# Nanobody variants against a CENP-V/GFA domain protein

The target is a CENP-V/GFA domain-containing protein from Dothideomycetidae fungi, and the sequence shown may be a single domain of it.

Target: MPGKGSCVCGQWTYEYDGEPGGVVVCHCIPCRKTAGSNGSFNMIIPQEKFKKLSGNDFLFERVGDSGKKVKYQNCATCATVMIANAEAMPGMLIVKGGTVDDPVEDAKHQPQMEIYRKNAPEWCTPWANAGQKEGGS

Starting nanobody (VHH): QWQLVESGGGLVQAGGSLRLSCTASGFDIDDYTMGWYRQTAGNEREWVAFILYDIFKFYADSVKGRFTISRDNAKNTVYLQMNSLKPEDTAVYYCAAETDDDDESYDYWGQGTPVTVSS

Here is the predicted structure of the unmutated complex.
């Protein structure tokens, strides 16, 4: 059974086959800003397992000091950040975990790793059973 | 001087196995997404497998179930175990260390090790 998700307004929809290849909480500054949160829950899904089903994109691209790009696809109507495509992770999509529709499916996605932990405030305790990395690789 | 050196390529019959190794010098692979790519003549280089955040392993559909990536940070080495090889796996295989860290870090690429799978 494929996993399914959608944006806040319901117009941008997707599905993916099987389970995500990894579930990560990222504390890098861009992820904190796009999620509006102390950590962004990210599903890492191979591109060949992911299918966008509907909705119009608002596209945003940022470039880091190394010249590597991250391309975001948001719902053009409600602005929900749906996926990121990072040059540093070829062949993979970063799918925002909070967009999963079925709570039974969502409950399977306990984070396995936290990255950029150095940016998390001291009161932001580590997620249970997750590995910890200070930076992003 | 920083480099990645691949080894373990060669000629093998279909159905056989090879183990590729890639050893880094001049930098620690701990801080990088380590991966393998391959390239056939006239085509773009394609990703084969990579390890993300030390624990997540990803494989291209064409190799899933047959290839296994692993890393040994103490030896500064990444491996690709290639089983049940097919003629379609014939390519030059490249090791890569990649990062999204913006602090002037560089990607590193090996020079490649050729693999030929004969029928």

Numbering runs sequentially along each chain rather than following an antibody scheme. The site on the target includes strand residues G21 to V24, I44, P46, K68, M92, M113 and I115, along with helix residues E48 and K118. Loops supply D65, S66, A88 to G91, Q112, Y116 and the C-terminal tail ending at S137.

All structures and outcomes here are computed predictions, not measurements. Each variant is made from and compared with the working design, the best so far, and replacements always refer to the binder.

## 1. F56H+D107Y

F56H+D107Y is predicted to destabilize the complex greatly. In the starting design, F56 in CDR2 rests against target G22, V24 and Q112, while D107 in CDR3 forms a salt bridge with target K68. The variant cannot be placed reliably, so its contacts are unknown. Poorer hydrophobic packing, the lost charge or both could be responsible.

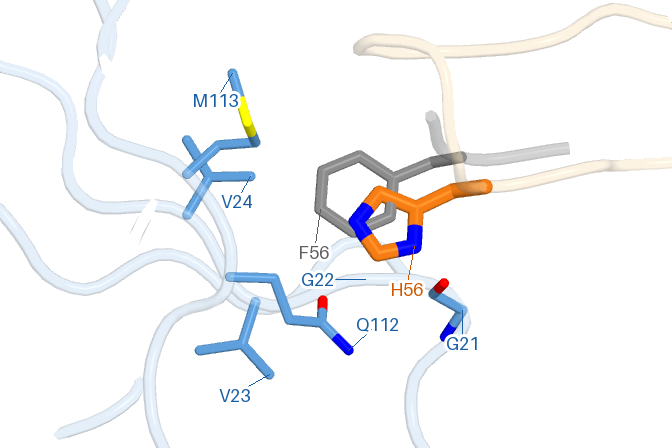
F56H near target G22, V24 and Q112, with the old side chain gray, the new one orange and target residues blue. Dashes in these pictures mark polar contacts in a single prediction; a bond that most other predictions lack is treated as absent in the text.

## 2. D101F

D101F leaves predicted stability about the same and is not kept. In CDR3, D101 only grazes target Y116. F101 lies against target R62, K68 and V70, and its backbone hydrogen-bonds to target D65 and S66. These additional contacts bring no net benefit.

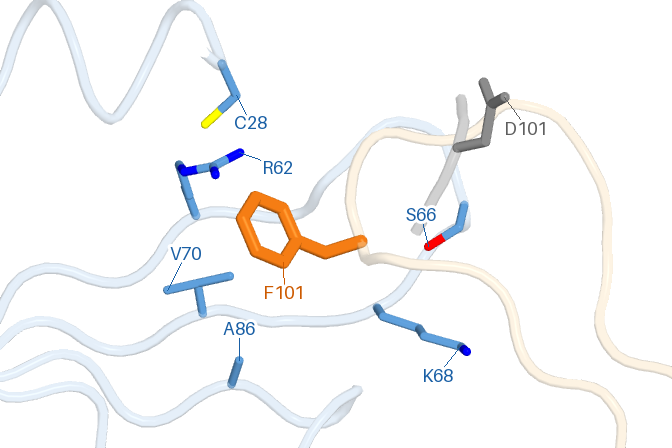
D101F near target R62, S66, K68 and V70, with the old binder overlaid on the new pose.

## 3. Y32K+S105Y

With Y32K+S105Y, the prediction is a less stable complex. Beforehand, Y32 in CDR1 brushes target S137, and S105 in CDR3 has no consistent partner. The variant's pose is uncertain, and the sparse earlier contacts do not explain the decline.

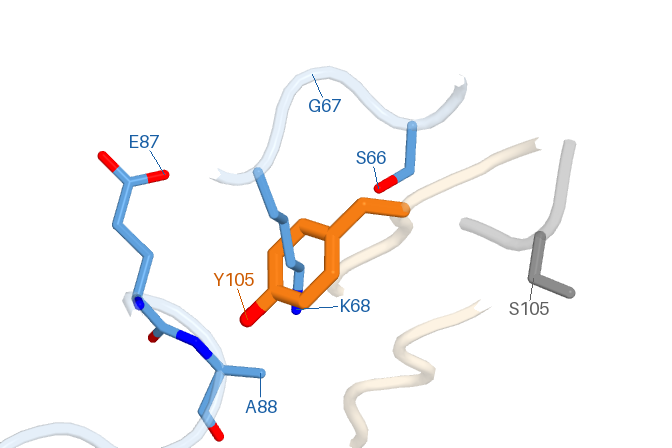
S105Y near target S66, K68 and A88, with the variant overlaid on the earlier pose.

## 4. D102E

D102E has little predicted effect on stability, so the starting design stays. This CDR3 side chain keeps its charge and grows by one methylene. It skims target D65 before and after, and the glutamate adds only a faint contact with target Y116.

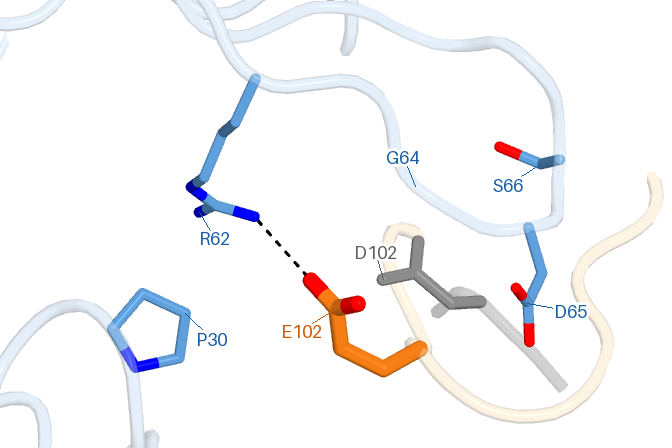
D102E beside target R62, D65 and S66.

## 5. D30I+F50V

D30I+F50V is predicted to stabilize the complex and becomes the working design. Position 30 in CDR1 stays in light contact with target K133 and S137, and V50 in CDR2 meets target M92 as F50 did. Binder Y53 gains packing against target I44 while leaving S137, and binder F58 reaches target P46. The smaller valine may let neighboring aromatics settle onto the strands, though neither replacement is tested alone.

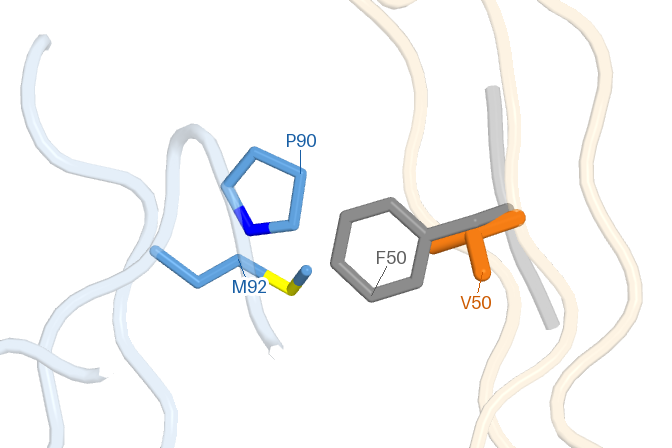
F50V beside target P90 and M92.

## 6. D31N+D101S

D31N+D101S is expected to destabilize the complex. N31 in CDR1 grazes target S137 just as D31 does. In the working design, D101 now forms a salt bridge with target K118 and contacts target G135 and G136, whereas S101 holds no steady contact. Binder T99 also loses its hydrogen bond to target S137. Serine may give up these interactions without the alternative packing that phenylalanine offered, but D31N could contribute too.

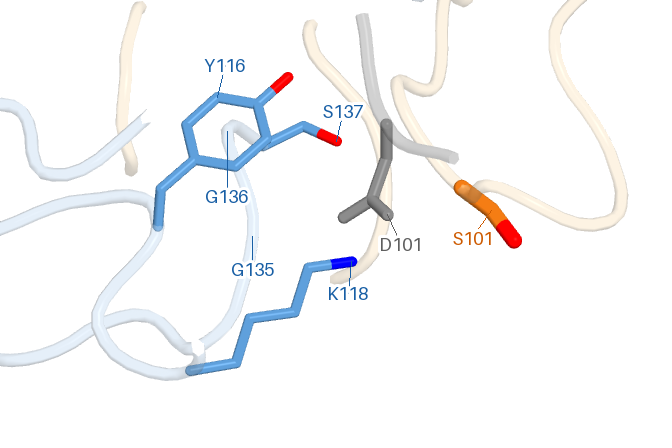
D101S near target K118, G135 and G136.

## 7. I55R+T99H

I55R+T99H yields a predicted stabilization, and both replacements carry forward. R55 in CDR2 preserves the packing against target Q112 and M113 and adds a hydrogen bond to the Q112 backbone. In CDR3, H99 only brushes target S137, to which T99 was hydrogen-bonded, and binder D31 gains a backbone bond there. Binder D54 loses its salt bridge with target K133. Arginine's aliphatic stem and polar tip plausibly suit this spot, although its share of the gain is unknown.

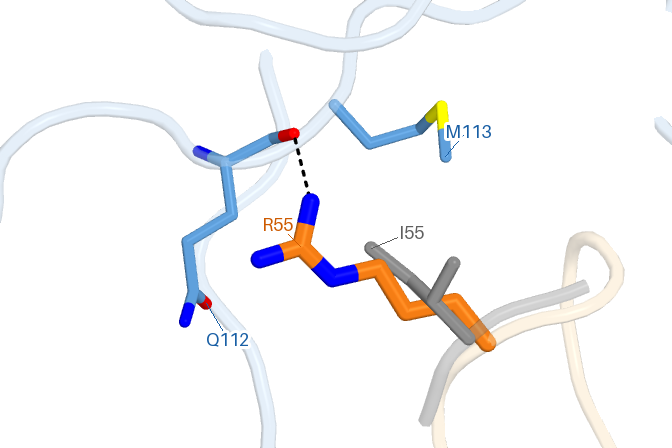
I55R beside target Q112 and M113.

## 8. Y32F

Y32F is predicted to stabilize the complex and joins the working design. With or without its hydroxyl, the ring makes only marginal contact with target S137. Binder D102 gains a backbone hydrogen bond to target Y116, so the benefit may be indirect, through the positioning of CDR3.

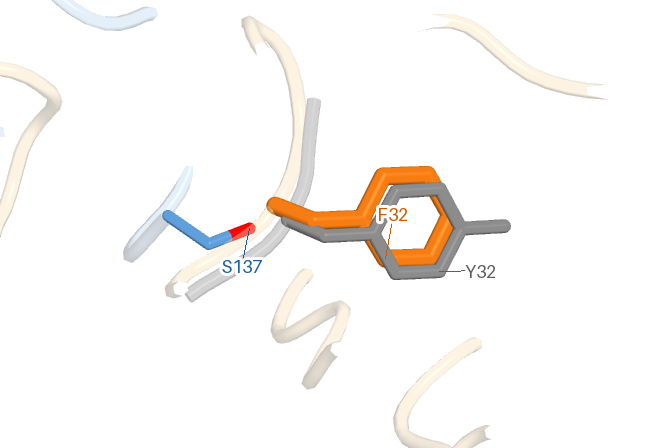
Y32F beside target S137.

## 9. V50W

For V50W, a large destabilization is predicted. V50 by now sits at the edge of contact with target M92, while tryptophan presses against target A88, M89 and P90. Binder framework residue W47 loses its packing on target P90 and G91, and binder D31 loses its bond to target S137. The bulky indole probably displaces contacts worth more than those it makes.

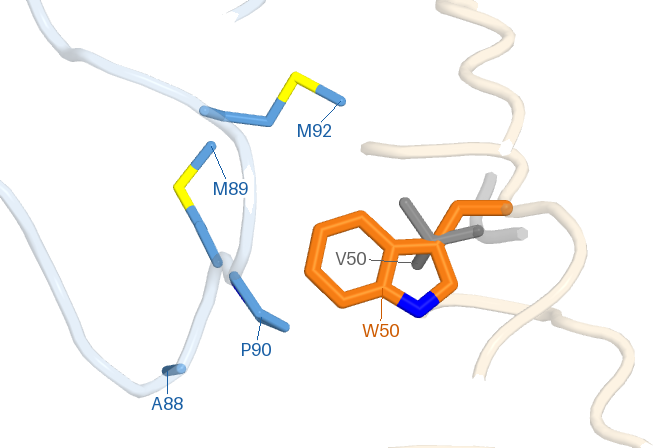
V50W near target A88, M89, P90 and M92.

## 10. D100K

D100K strongly destabilizes the modeled complex. In CDR3, D100 hydrogen-bonds to target Y116, while its backbone bonds to target G136 and S137. Lysine keeps the tail contacts, but the bonds to Y116 from binder positions 100 and 102 disappear. The cause could be that loss or the positive charge, at a site that already contains target K68 and K118.

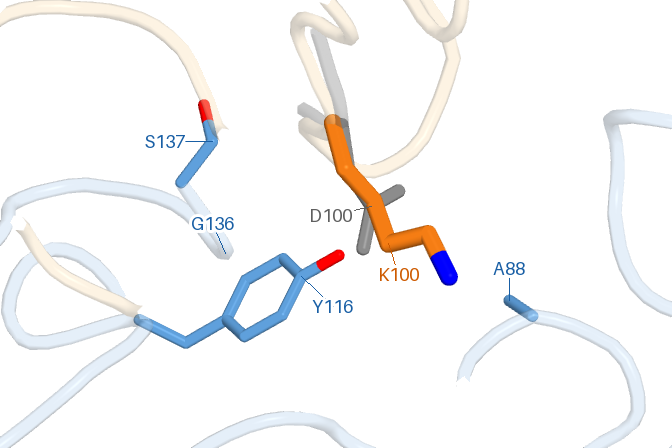
D100K near target Y116, G136 and S137.

## 11. D100E

With D100E, predicted stability is essentially unchanged, and D100 stays. Glutamate retains the negative charge, the hydrogen bond to target Y116 and the backbone bonds to the target's tail. The position appears to have room for a longer acid.

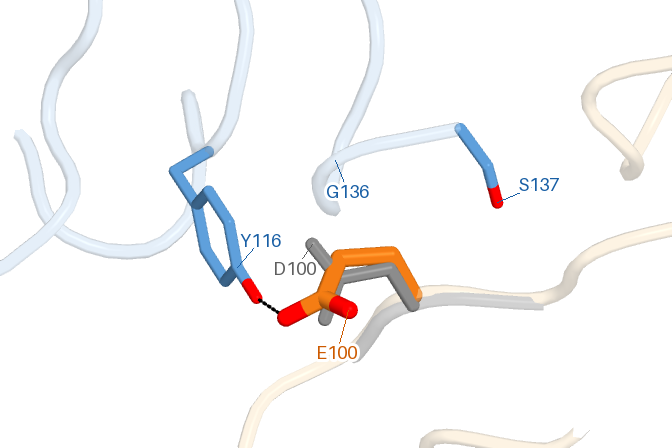
D100E near target Y116, G136 and S137.

## 12. D100Y

D100Y is predicted to be roughly neutral and is not adopted. Tyrosine keeps the backbone bonds to the tail and packs against target S66, A88, G136 and S137. The hydrogen bonds to target Y116 are lost, as is the salt bridge between binder D107 and target K68. Since the Y116 bonds can go without net cost, lysine's penalty more likely reflects its charge or its lack of compensating packing.

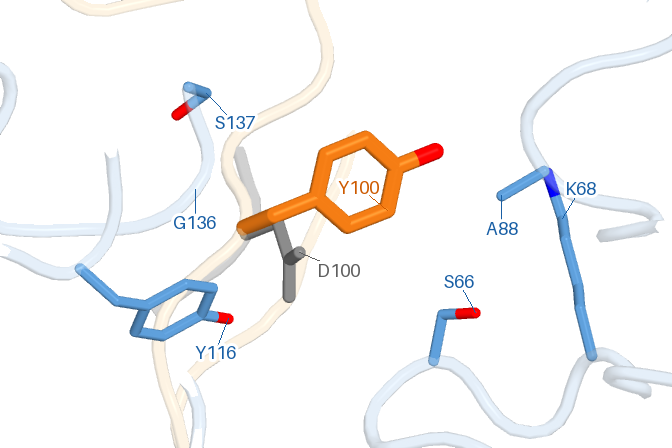
D100Y among target S66, K68, A88, Y116, G136 and S137.

## 13. F58T+D103G

F58T+D103G is predicted to destabilize the complex severely. F58 in CDR2 covers target G21, I44, P46 and M92. Of these, threonine retains only M92, though it adds a hydrogen bond to the backbone of target P90. Position 103 in CDR3 grazes target D65 either way. Uncovering the hydrophobic patch is a likely cause, but glycine could also loosen CDR3.

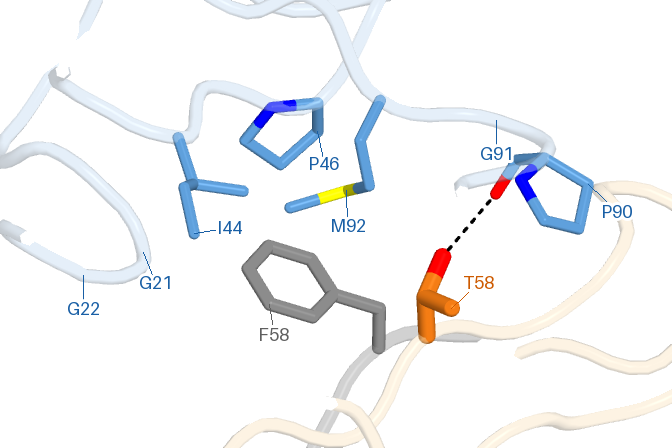
F58T near target G21, I44, P46, P90 and M92.

## 14. D31N+F32H

D31N+F32H lowers the predicted stability of the complex. N31 keeps the backbone hydrogen bond to target S137, and H32 skims that residue as F32 does. Elsewhere, binder W47 leaves target M92, and binder D100 loses its bond to target Y116. The effect seems indirect and cannot be assigned to either replacement.

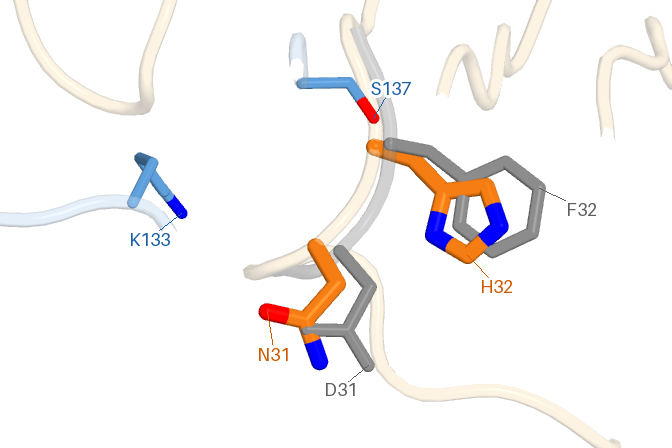
D31N+F32H near target K133 and S137.

## 15. Y53L+S105K

Under Y53L+S105K, the complex is predicted to be far less stable. L53 in CDR2 still meets target V24, M113 and I115, but no longer reaches G136. K105 lies against target S66 as S105 now does, and the salt bridge between binder D107 and target K68 breaks. The smaller side chain at 53 and a positive charge near K68 are both plausible causes.

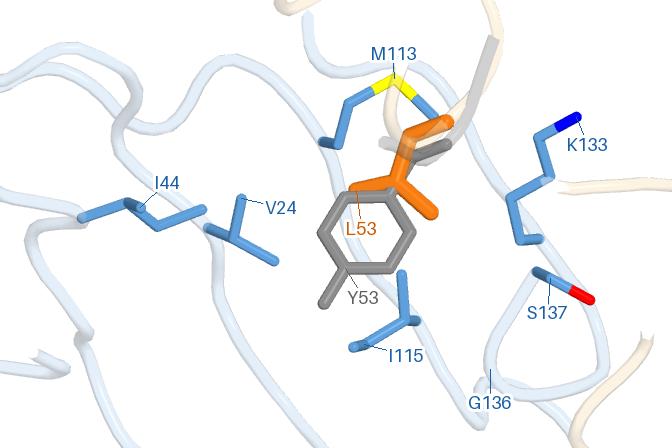
Y53L near target V24, M113, I115 and G136.

## 16. T33L

T33L is predicted to destabilize the complex. T33 in CDR1 lightly touches target G136 and S137, and leucine packs more fully against S137. The contacts do not explain the decline, although a larger nonpolar group may be poorly suited to this polar chain end.

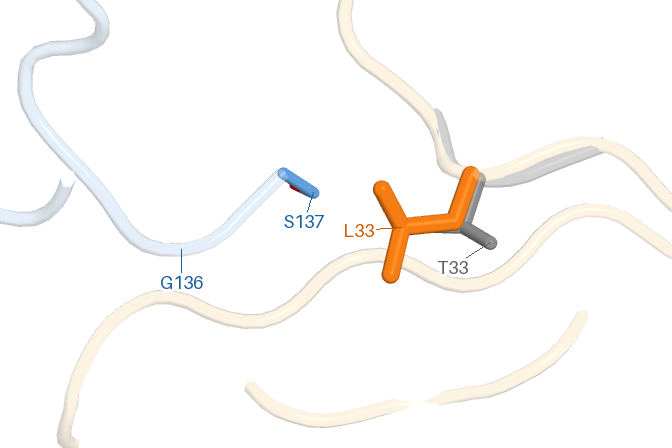
T33L beside target G136 and S137.

## 17. E98M+D103Y

E98M+D103Y brings a large predicted destabilization. E98 in CDR3 forms a salt bridge with target K68, whereas neutral methionine merely brushes target S137. Y103 stays as marginal to target D65 as D103 is, and binder D31 and W47 lose contacts with target S137 and M92, respectively. The missing salt bridge is a plausible cause, but both variants that replace D103 fare badly, so that residue may matter as well.

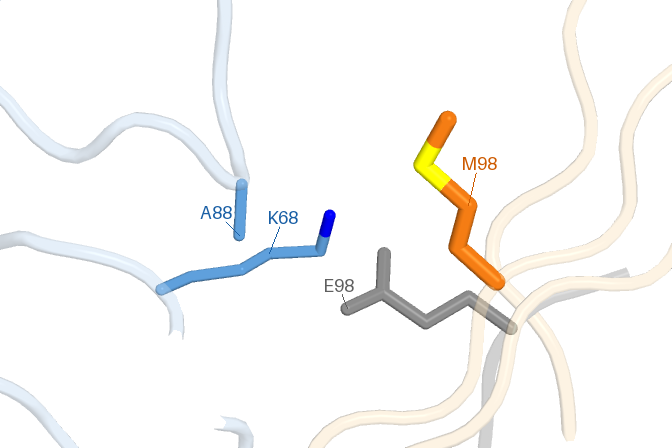
E98M near target K68 and A88.

## The resulting design

The best design overall is variant 8, which carries D30I+Y32F+F50V+I55R+T99H. Its complex is predicted to be far more stable than that of the starting design, and its interface is modeled with moderate confidence.

Final nanobody: QWQLVESGGGLVQAGGSLRLSCTASGFDIIDFTMGWYRQTAGNEREWVAVILYDRFKFYADSVKGRFTISRDNAKNTVYLQMNSLKPEDTAVYYCAAEHDDDDESYDYWGQGTPVTVSS

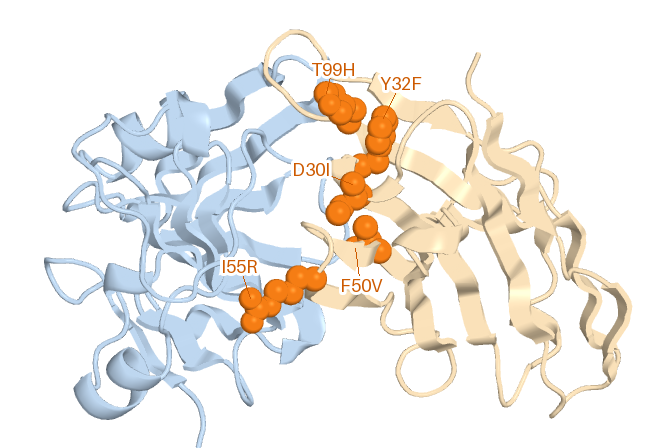
The whole final complex, with the target pale blue, the binder pale orange and side chains that differ from the start as orange spheres.

## What this target wants from a binder

The predictions favor an aromatic surface over the target's hydrophobic strands and adjoining loops. Binder W47 covers target P90 to M92, binder Y53 and F56 cover target V24 and M113, and binder F58 covers target I44 and P46. Alongside them, the preferred design has a small valine at 50 and an arginine at 55 that both packs and hydrogen-bonds, although each arrives with a partner replacement. Phenylalanine over tyrosine at 32 is the only gain isolated by a single replacement.

In CDR3, the predictions favor acidic side chains facing the target's lysines: binder E98 and D107 pair with target K68, and binder D101 and D102 with target K118. Binder position 100 holds the target's tail through its backbone and accepts aspartate, glutamate or tyrosine.

The clearest things to avoid, as predicted from single replacements, are tryptophan at 50, lysine at 100 and leucine at 33. Paired replacements also argue, less directly, against changing binder Y53, F56 or F58, or removing the acids at 31, 98 and 103.